Working notes on a nanobody against the response regulator RegA

The nanobody covers a mixed surface on its target, the photosynthetic apparatus regulatory protein RegA from Fundidesulfovibrio. Helix faces supply most of the nonpolar area, and the loops between them add exposed backbone, a proline and several charged residues. RegA belongs to a family of bacterial signalling proteins that are switched by phosphorylation. Everything below, structures and outcomes alike, was computed from predicted complexes; nothing was measured. Both chains are numbered sequentially from their first residue.

Target sequence: MQQEPIELLVVDDETPVRLSLAAYLEDEGFRVRTAESAEQAISSATEHPPVLAVVDLRLPGMDGASLILELAKRLPGMKFLIHTGSTKFSLSDDLKSAGLDDSQVFFKPVLDMGDMAAKILQLVQGPTR

Starting binder sequence: QVQLVETGGGSVQAGDSLTLSCAASERIDSFDSLGWYRQVPGKEREPVAALYVKTNITNYADSVEGRFTISRDNAKNTMYLRMSSLKPEDTAVYYCAAAEILRRGRSRIYWGQGTQVTVSS

Modelled complex:
């Protein structure tokens, strides 16, 4: 158990998916806030920066890729995972330049939530020995 | 040893429906999640549907949402994938899977052997 929980933001406009993922991550010991739109995510992250955001690419209005690029600009130390139902998705050059790699892309539905939690820990705390 | 066995695959025409079954050797309500994946030769296995056991919430890949339904029958230790409005791009080997969450970012996945679904135009 960590002394201070790692603060996460989950951004997804599909309420059952958003809440299910948030509940799982809280069970793993993270502190999780949620947003249902990119605009809500920006407002939340700007007011209280999370360490990492899990972002659905398909959002109303501003899409999730644009959201990631905007947050990376405003909050340079923030980490990201992509959580997308689009299994044909591949990282754009802009996202790669922002520091994301293929291991940060999780395709919906995630059966093995342990993999997601492990990647979050790796990105925030670095590899364990 | 957990064993998962798929049945119900086959060849169908575009627009048809097909239901896959997956019988488990242990209680399926003892897992944390149940799901279906598919694989086209030369590509990585991709997720199709999941059911999170504690909440009974389902989730789907965008390409199948609205057409596929995952369900279970705990008494029969069986999960299902009902596929409707099938398209040629749904052609793949379908695998059922079950996951145990071991905590601290660890989990264990059990896989079936796979069943072929072929959708002709």
């Amino acid at each position: 158990m960590q002394q201070e929980p790692i603060e996460l933001l989950v951004v997804d406009d599909e309420t059952p998916v958003r809440l299910s993922l948030a509940a799982y991550l809280e069970d793993e010991g993270f502190r999780v806030r949620t947003a249902e739109s990119a605009e809500q995510a920006i407002s939340s992250a700007t007011e209280h920066p999370p360490v990492l955001a899990v972002v659905d690419l398909r959002l109303p209005g501003m899409d999730g890729a644009s959201l990631i690029l905007e947050l990376a600009k405003r909050l340079p130390g923030m980490k990201f995972l992509i959580h997308t139902g689009s299994t044909k998705f591949s990282l754009s050059d802009d996202l790669k330049s922002a520091g994301l790699d293929d291991s940060q892309v999780f395709f919906k539905p995630v059966l093995d939530m342990g993999d997601m939690a492990a990647k979050i820990l790796q990105l925030v705390q670095g590899p364990t020995r | 040893q957990v064993q998962l066995v798929e049945t119900g695959g086959g060849s169908v025409q575009a627009g048809d429906s097909l239901t896959l079954s997956c019988a488990a050797s242990e209680r399926i309500d003892s897992f944390d999640s149940l799901g279906w994946y598919r694989q086209v030769p030369g590509k990585e296995r991709e997720p199709v549907a999941a059911l999170y056991v504690k909440t009974n919430i389902t989730n789907y890949a965008d390409s199948v949402e609205g057409r596929f339904t995952i369900s279970r029958d705990n008494a029969k230790n069986t999960m299902y994938l009902r596929m409707s409005s099938l398209k040629p791009e749904d052609t793949a080997v379908y695998y059922c899977a079950a996951a145990e969450i071991l905590r601290r970012g660890r989990s264990r996945i059990y896989w079936g052997q796979g069943t072929q679904v072929t959708v002709s135009s």

In the starting model, the binder's Y37 and I109 packed on target L111, and its Y52 reached the backbone of V110 and packed on M113. Binder I57 lay against P16 and S20, while N59 touched V17 and P109. Framework residues E46 and P47 held the strand and loop around T87, F107 and K108. CDR3 crossed to the helix side, with I101 on Y24 and the backbones of R104 and G105 bonded to E28. Each mutant below was built on the template, meaning the best design so far.

The first mutant was S33Q, in CDR1. In the template, S33 hydrogen-bonded to the backbone of target L111. The predicted effect of S33Q on binding, judged against the template, was a reduction. Q33 made only slight contact with V110, L111 and M113, and the bond from Y52 to the V110 backbone was lost as well. The longer side chain probably did not fit where the small serine had.

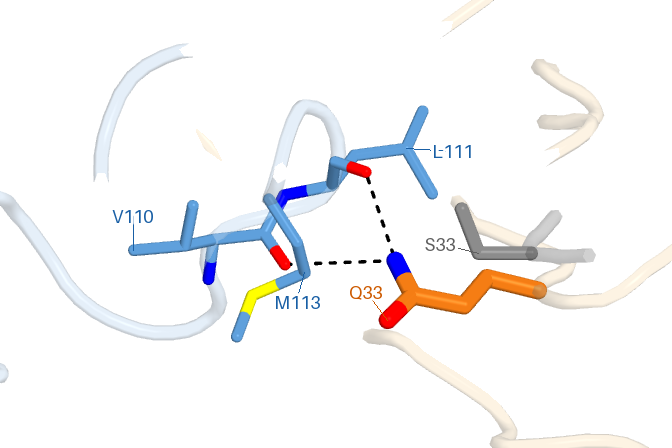
Close-up of S33Q with target residues V110, L111 and M113, the old side chain in gray, the new one in orange and the target in blue. Dashes in these pictures mark polar contacts in a single prediction; the text counts only contacts that most of the models share.

The next mutant, S33R/L34F, changed two neighbors in CDR1. S33 made the same bond to the L111 backbone, and L34 lightly touched L111. Our calculations indicated that S33R/L34F strongly disfavored complex formation with the target. The model gave no trustworthy placement, so no new contacts can be read. A large, charged arginine was probably a poor replacement for serine, though the pair does not show how much L34F contributed.

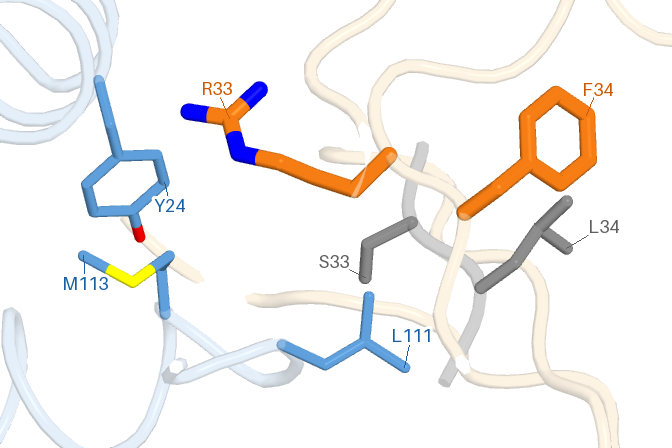
Close-up of S33R/L34F with target residues Y24, L111 and M113.

A50R/A99G paired a CDR2 position with one in CDR3. A50 packed on target P109, and A99 made light contact with L111. With A50R/A99G applied to the binder, binding was predicted to go down sharply. The complex was no longer placed reliably. Arginine is far bulkier than alanine and carries a charge, which may have suited the spot beside P109 badly, but the two mutations were not separated.

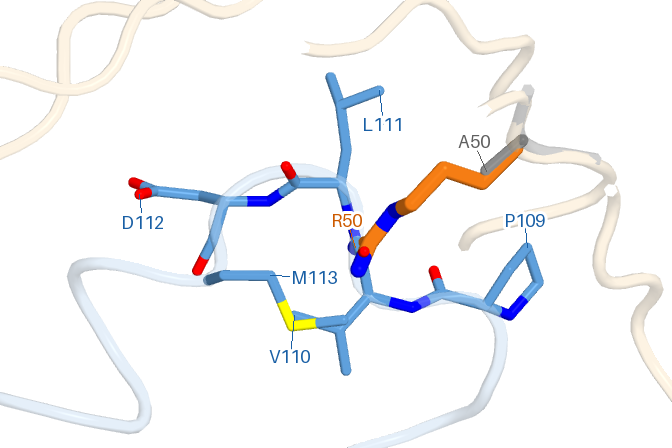
Close-up of A50R laid onto the earlier design's pose, with target residues P109, V110, L111, D112 and M113.

A50L/S107Y returned to position 50, this time with a nonpolar side chain, and also changed CDR3. A50 still packed on P109, and S107 hydrogen-bonded to target D112. Once the A50L/S107Y variant was considered, binding was expected to fall far below the template. Again the prediction did not settle on a pose. Both replacements were much larger than the originals, so crowding is a plausible cause, at either site or both.

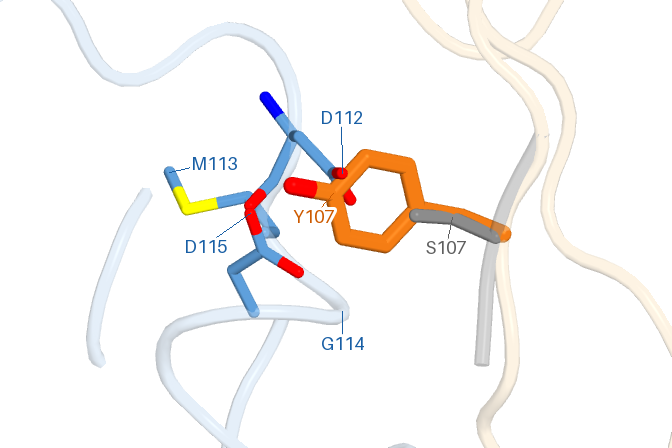
Close-up of S107Y laid onto the earlier design's pose, with target residues D112, M113, G114 and D115.

Y52D/A98S altered CDR2 and CDR3. Y52 hydrogen-bonded to the V110 backbone and packed on M113, while A98 only brushed L111. The predicted effect on binding, judged against the template, was a large reduction, and the interface could not be modelled with confidence. Aspartate lacks the aromatic ring that lay on M113, a likely loss, although A98S changed at the same time.

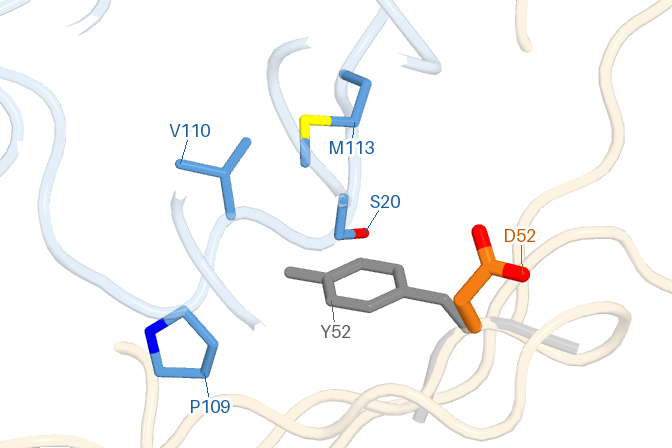
Close-up of Y52D laid onto the earlier design's pose, with target residues S20, P109, V110 and M113.

S107Q tested the CDR3 serine alone. S107 hydrogen-bonded to target D112. Our calculations indicated that S107Q strongly disfavored complex formation with the target. No dependable arrangement emerged. Glutamine can also hydrogen-bond, so polarity by itself was evidently not enough; its greater length may have been the problem.

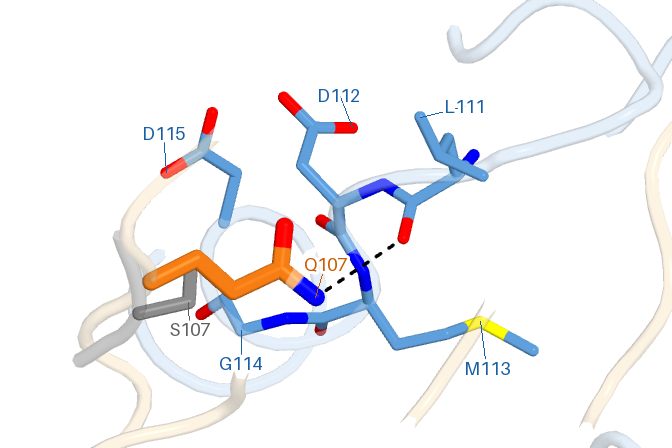
Close-up of S107Q with target residues L111, D112, M113, G114 and D115.

G35T/S107A combined a CDR1 change with the removal of the serine's hydroxyl. G35 lightly touched L111, and S107 bonded to D112. With G35T/S107A in the binder, binding was predicted to drop a long way. The pose was lost here too. Alanine cannot make the side-chain bond to D112, which may matter, but threonine's added bulk at position 35 could equally be responsible.

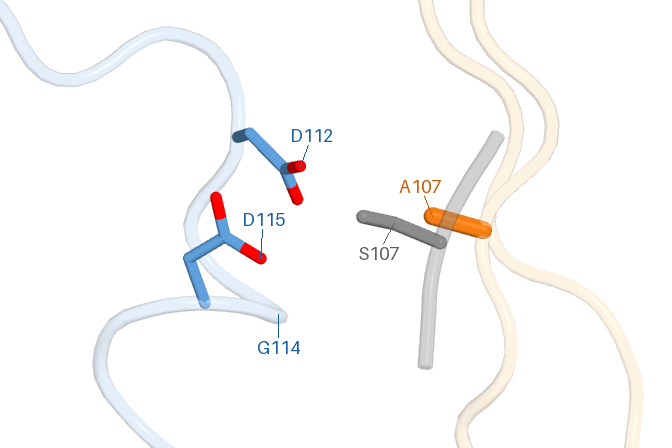
Close-up of S107A laid onto the earlier design's pose, with target residues D112, G114 and D115.

I57L/A97Q changed CDR2 and the start of CDR3. I57 packed on target P16 and S20, and A97 sat lightly against L111. Once the I57L/A97Q variant was considered, binding was expected to decrease relative to the template. L57 kept P16 but lost S20. K54 now packed on D27 and T55 bonded to S20, yet D62 lost its backbone pairing with G85. Leucine's different shape may have fitted less well, but A97Q may also have contributed.

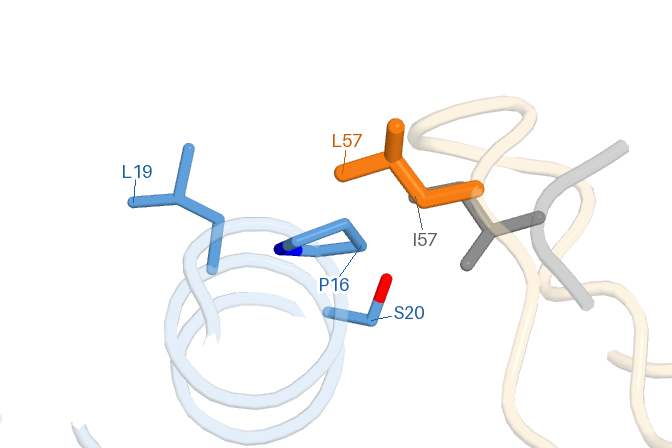
Close-up of I57L with target residues P16, L19 and S20.

Y52A stripped the CDR2 tyrosine back to a methyl group. Y52 bonded to the V110 backbone and packed on M113. The predicted effect of Y52A on binding, judged against the template, was a large reduction, and no reliable complex was left to inspect. With no second mutation involved, this result points to the tyrosine itself: alanine has neither its ring nor its hydroxyl.

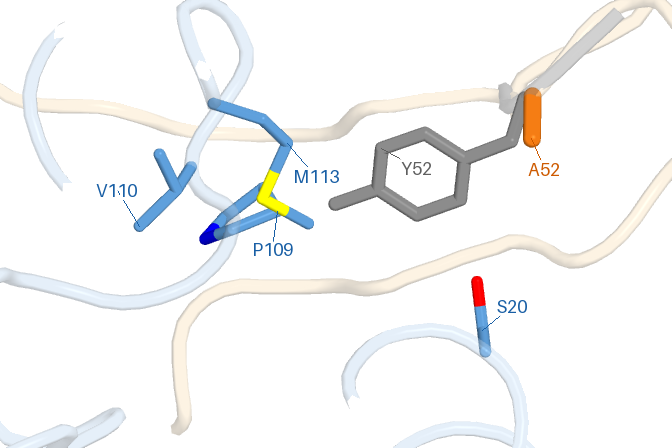
Close-up of Y52A laid onto the earlier design's pose, with target residues S20, P109, V110 and M113.

L34I was a conservative swap in CDR1, where L34 made light contact with L111. Our calculations indicated that L34I was neutral toward complex formation with the target, and the template stayed as it was. I34 kept the same slight contact, as might be expected from two nonpolar side chains of equal size.

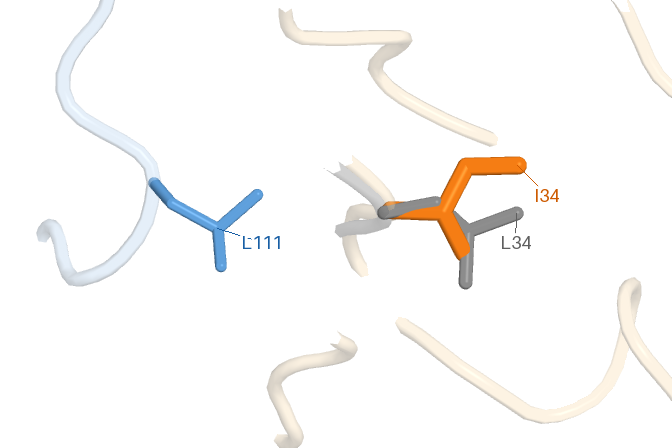
Close-up of L34I with target residue L111.

G105A added a single methyl group in CDR3. The backbone of G105 hydrogen-bonded to target E28. With G105A applied to the binder, binding was predicted to go up, and this mutant became the new template. A105 kept the backbone bond and also packed on A117 and A118. S107 gained a bond to the G114 backbone, while S33 lost its bond to L111. The small nonpolar methyl probably suited the two target alanines.

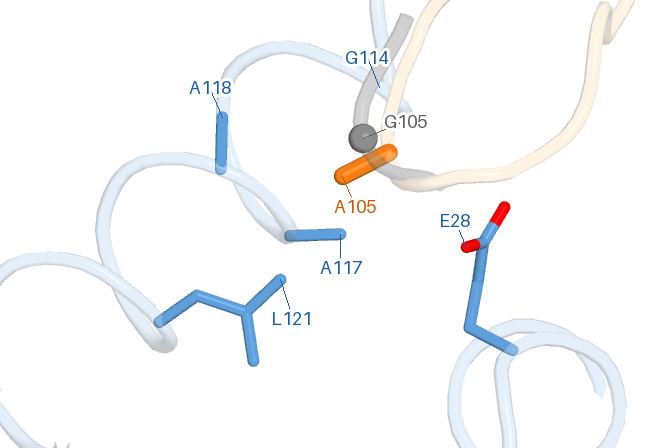
Close-up of G105A with target residues E28, G114, A117, A118 and L121.

Y52F/R104D was built on that template. Y52 bonded to the V110 backbone, and R104 now had only light contact with E28. Once the Y52F/R104D variant was considered, binding was expected to fall far below the template. The pose could not be trusted. Phenylalanine keeps the ring but loses the hydroxyl, and R104D places an acid near the acidic E28; either could have done the damage.

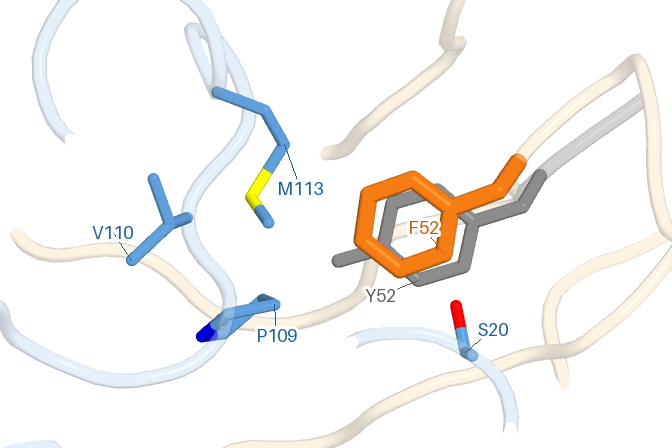
Close-up of Y52F with target residues S20, P109, V110 and M113.

I101Y/R103G changed two CDR3 positions. I101 packed on target Y24, and R103 made slight contact with E28. The predicted effect of I101Y/R103G on binding, judged against the template, was an improvement, and the double mutant was carried forward. Y101 packed on both Y24 and M113 and bonded to the L111 backbone. G103 stayed in light contact with E28, S33 regained its L111 bond, and K54 formed a salt bridge with D27. The larger aromatic side chain probably helped, though R103G was never tested apart from it.

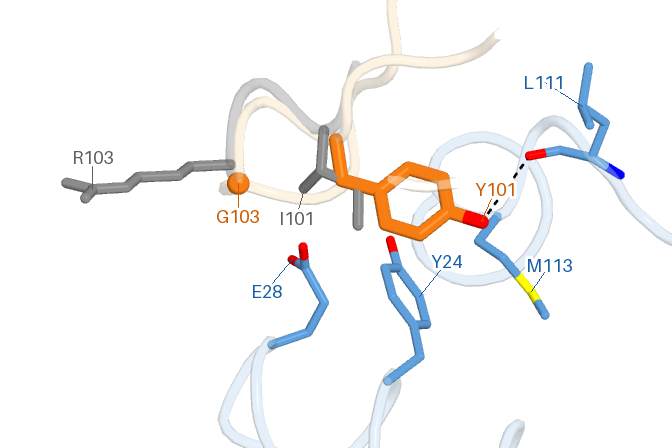
Close-up of I101Y/R103G with target residues Y24, E28, L111 and M113.

N59K/R104M followed. N59 packed on target V17 and P109, and the backbone of R104 bonded to E28. Our calculations indicated that N59K/R104M disfavored complex formation with the target. K59 formed a salt bridge with E14 and kept V17 but lost P109, and I57 lost S20. M104 retained its backbone bond. The new charge pair evidently did not make up for what went missing.

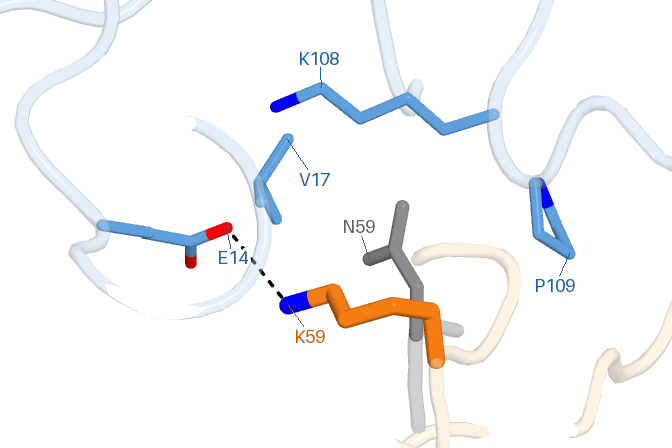
Close-up of N59K with target residues E14, V17, K108 and P109.

T55Y/N59M put two larger side chains into CDR2. T55 lightly touched S20, while N59 packed on V17 and P109. With T55Y/N59M in the binder, binding was predicted to stay flat, so the template was kept. Y55 packed on A23, and M59 added K108 to its contacts. Against that, Y101 lost its bond to the L111 backbone and I109 its packing on L111. Gains and losses seem to have balanced.

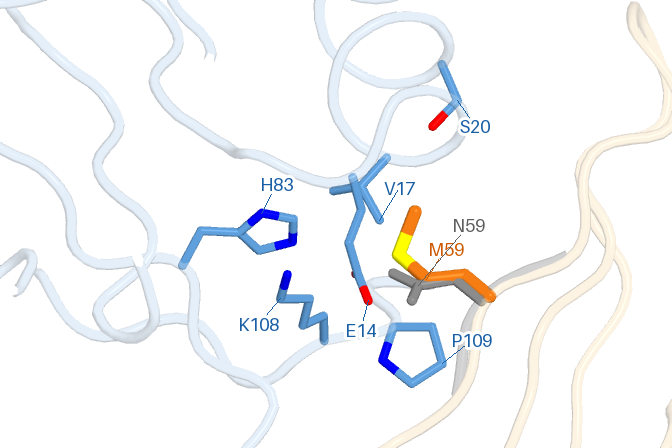
Close-up of N59M with target residues E14, V17, S20, H83, K108 and P109.

Y101E/I109L revisited CDR3. Y101 packed on Y24 and M113 and bonded to the L111 backbone; I109 packed on L111 and D112. Once the Y101E/I109L variant was considered, binding was expected to stay level with the template, which was not replaced. E101 kept only Y24, and L109 only D112. Bonds from S33 to L111 and K54 to D27 disappeared, as did Y52's packing on M113, while S107 began to pack on D112. The contacts do not explain why so many losses cost nothing.

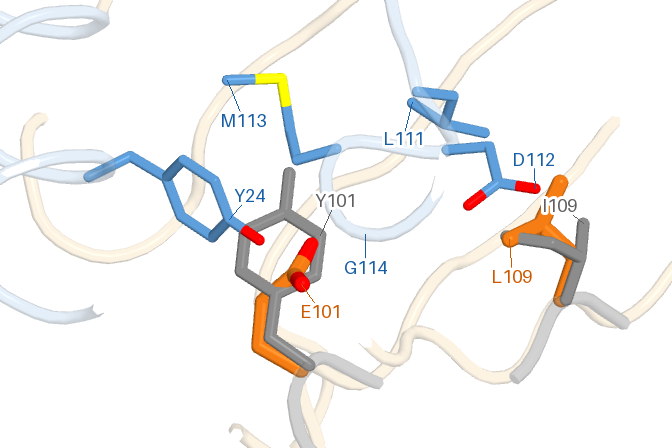
Close-up of Y101E/I109L with target residues Y24, L111, D112, M113 and G114.

G103S/I109P changed CDR3 again. G103 lightly touched E28, and I109 packed on L111 and D112. The predicted effect on binding, judged against the template, was a large reduction. S103 had no lasting contact with the target, and P109 of the binder kept L111 but lost D112. Elsewhere, N59 left V17, Y101 lost its L111 bond and R104 its backbone bond to E28. Proline's rigidity may have disturbed the loop, but G103S cannot be excluded.

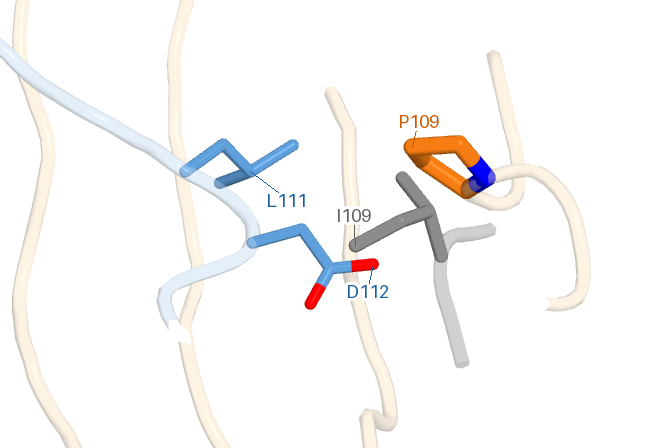
Close-up of I109P with target residues L111 and D112.

S33A/I57V trimmed one side chain in CDR1 and one in CDR2. S33 bonded to the L111 backbone, and I57 packed on P16 and S20. Our calculations indicated that S33A/I57V favored complex formation with the target, and it replaced the template. A33 retained only light contact with L111, while V57 still packed on both P16 and S20. Evidently the serine's bond could be given up, at least alongside I57V, perhaps because a small side chain still fitted there.

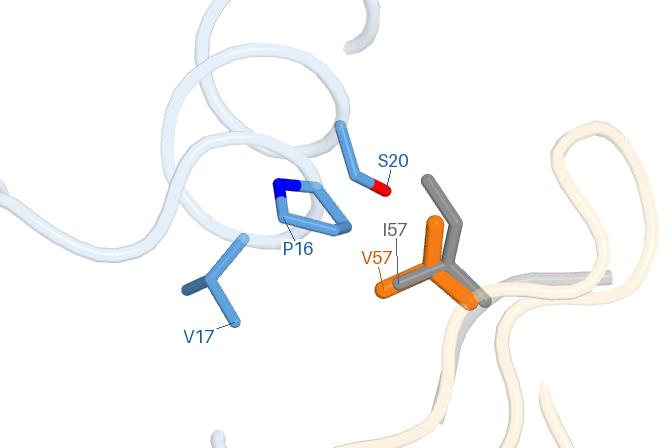
Close-up of I57V with target residues P16, V17 and S20.

That mutant was the overall best. It carries S33A, I57V, I101Y, R103G and G105A, and is predicted to bind far better than the starting design.

Final binder sequence: QVQLVETGGGSVQAGDSLTLSCAASERIDSFDALGWYRQVPGKEREPVAALYVKTNVTNYADSVEGRFTISRDNAKNTMYLRMSSLKPEDTAVYYCAAAEYLGRARSRIYWGQGTQVTVSS

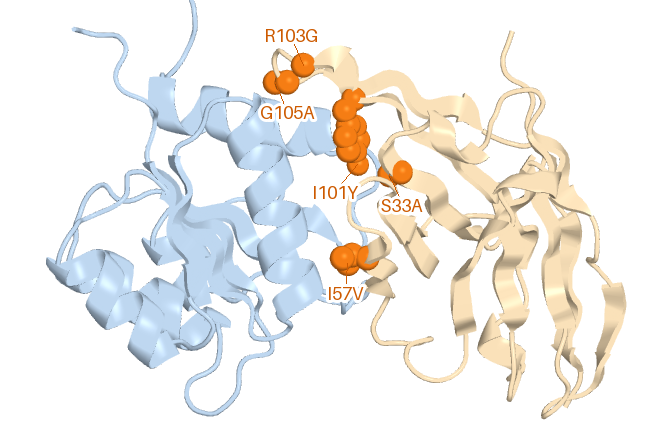
The whole final complex, with the target in pale blue, the binder in pale orange and the side chains that differ from the start shown as orange spheres.

For this target, the predictions favor a binder that places a tyrosine at position 52, against V110 and M113; aspartate, alanine and phenylalanine all fared much worse there, though only alanine was tested alone. Position 107 favors serine, beside D112 and G114, since glutamine alone failed badly and tyrosine and alanine failed in company. Small residues look best at 33 and 50, where every larger replacement did worse, and alanine at 105 suits A117 and A118. Position 57 favors a branched nonpolar side chain against P16 and S20. An aromatic at 101 can span Y24 and M113, but the level result with glutamate means it may not be essential. Near E14, a lysine at 59 gained a salt bridge without a predicted benefit, so a new charge pair should not be bought with lost packing. Proline at 109 is best avoided, with the caution that it was tested only alongside G103S.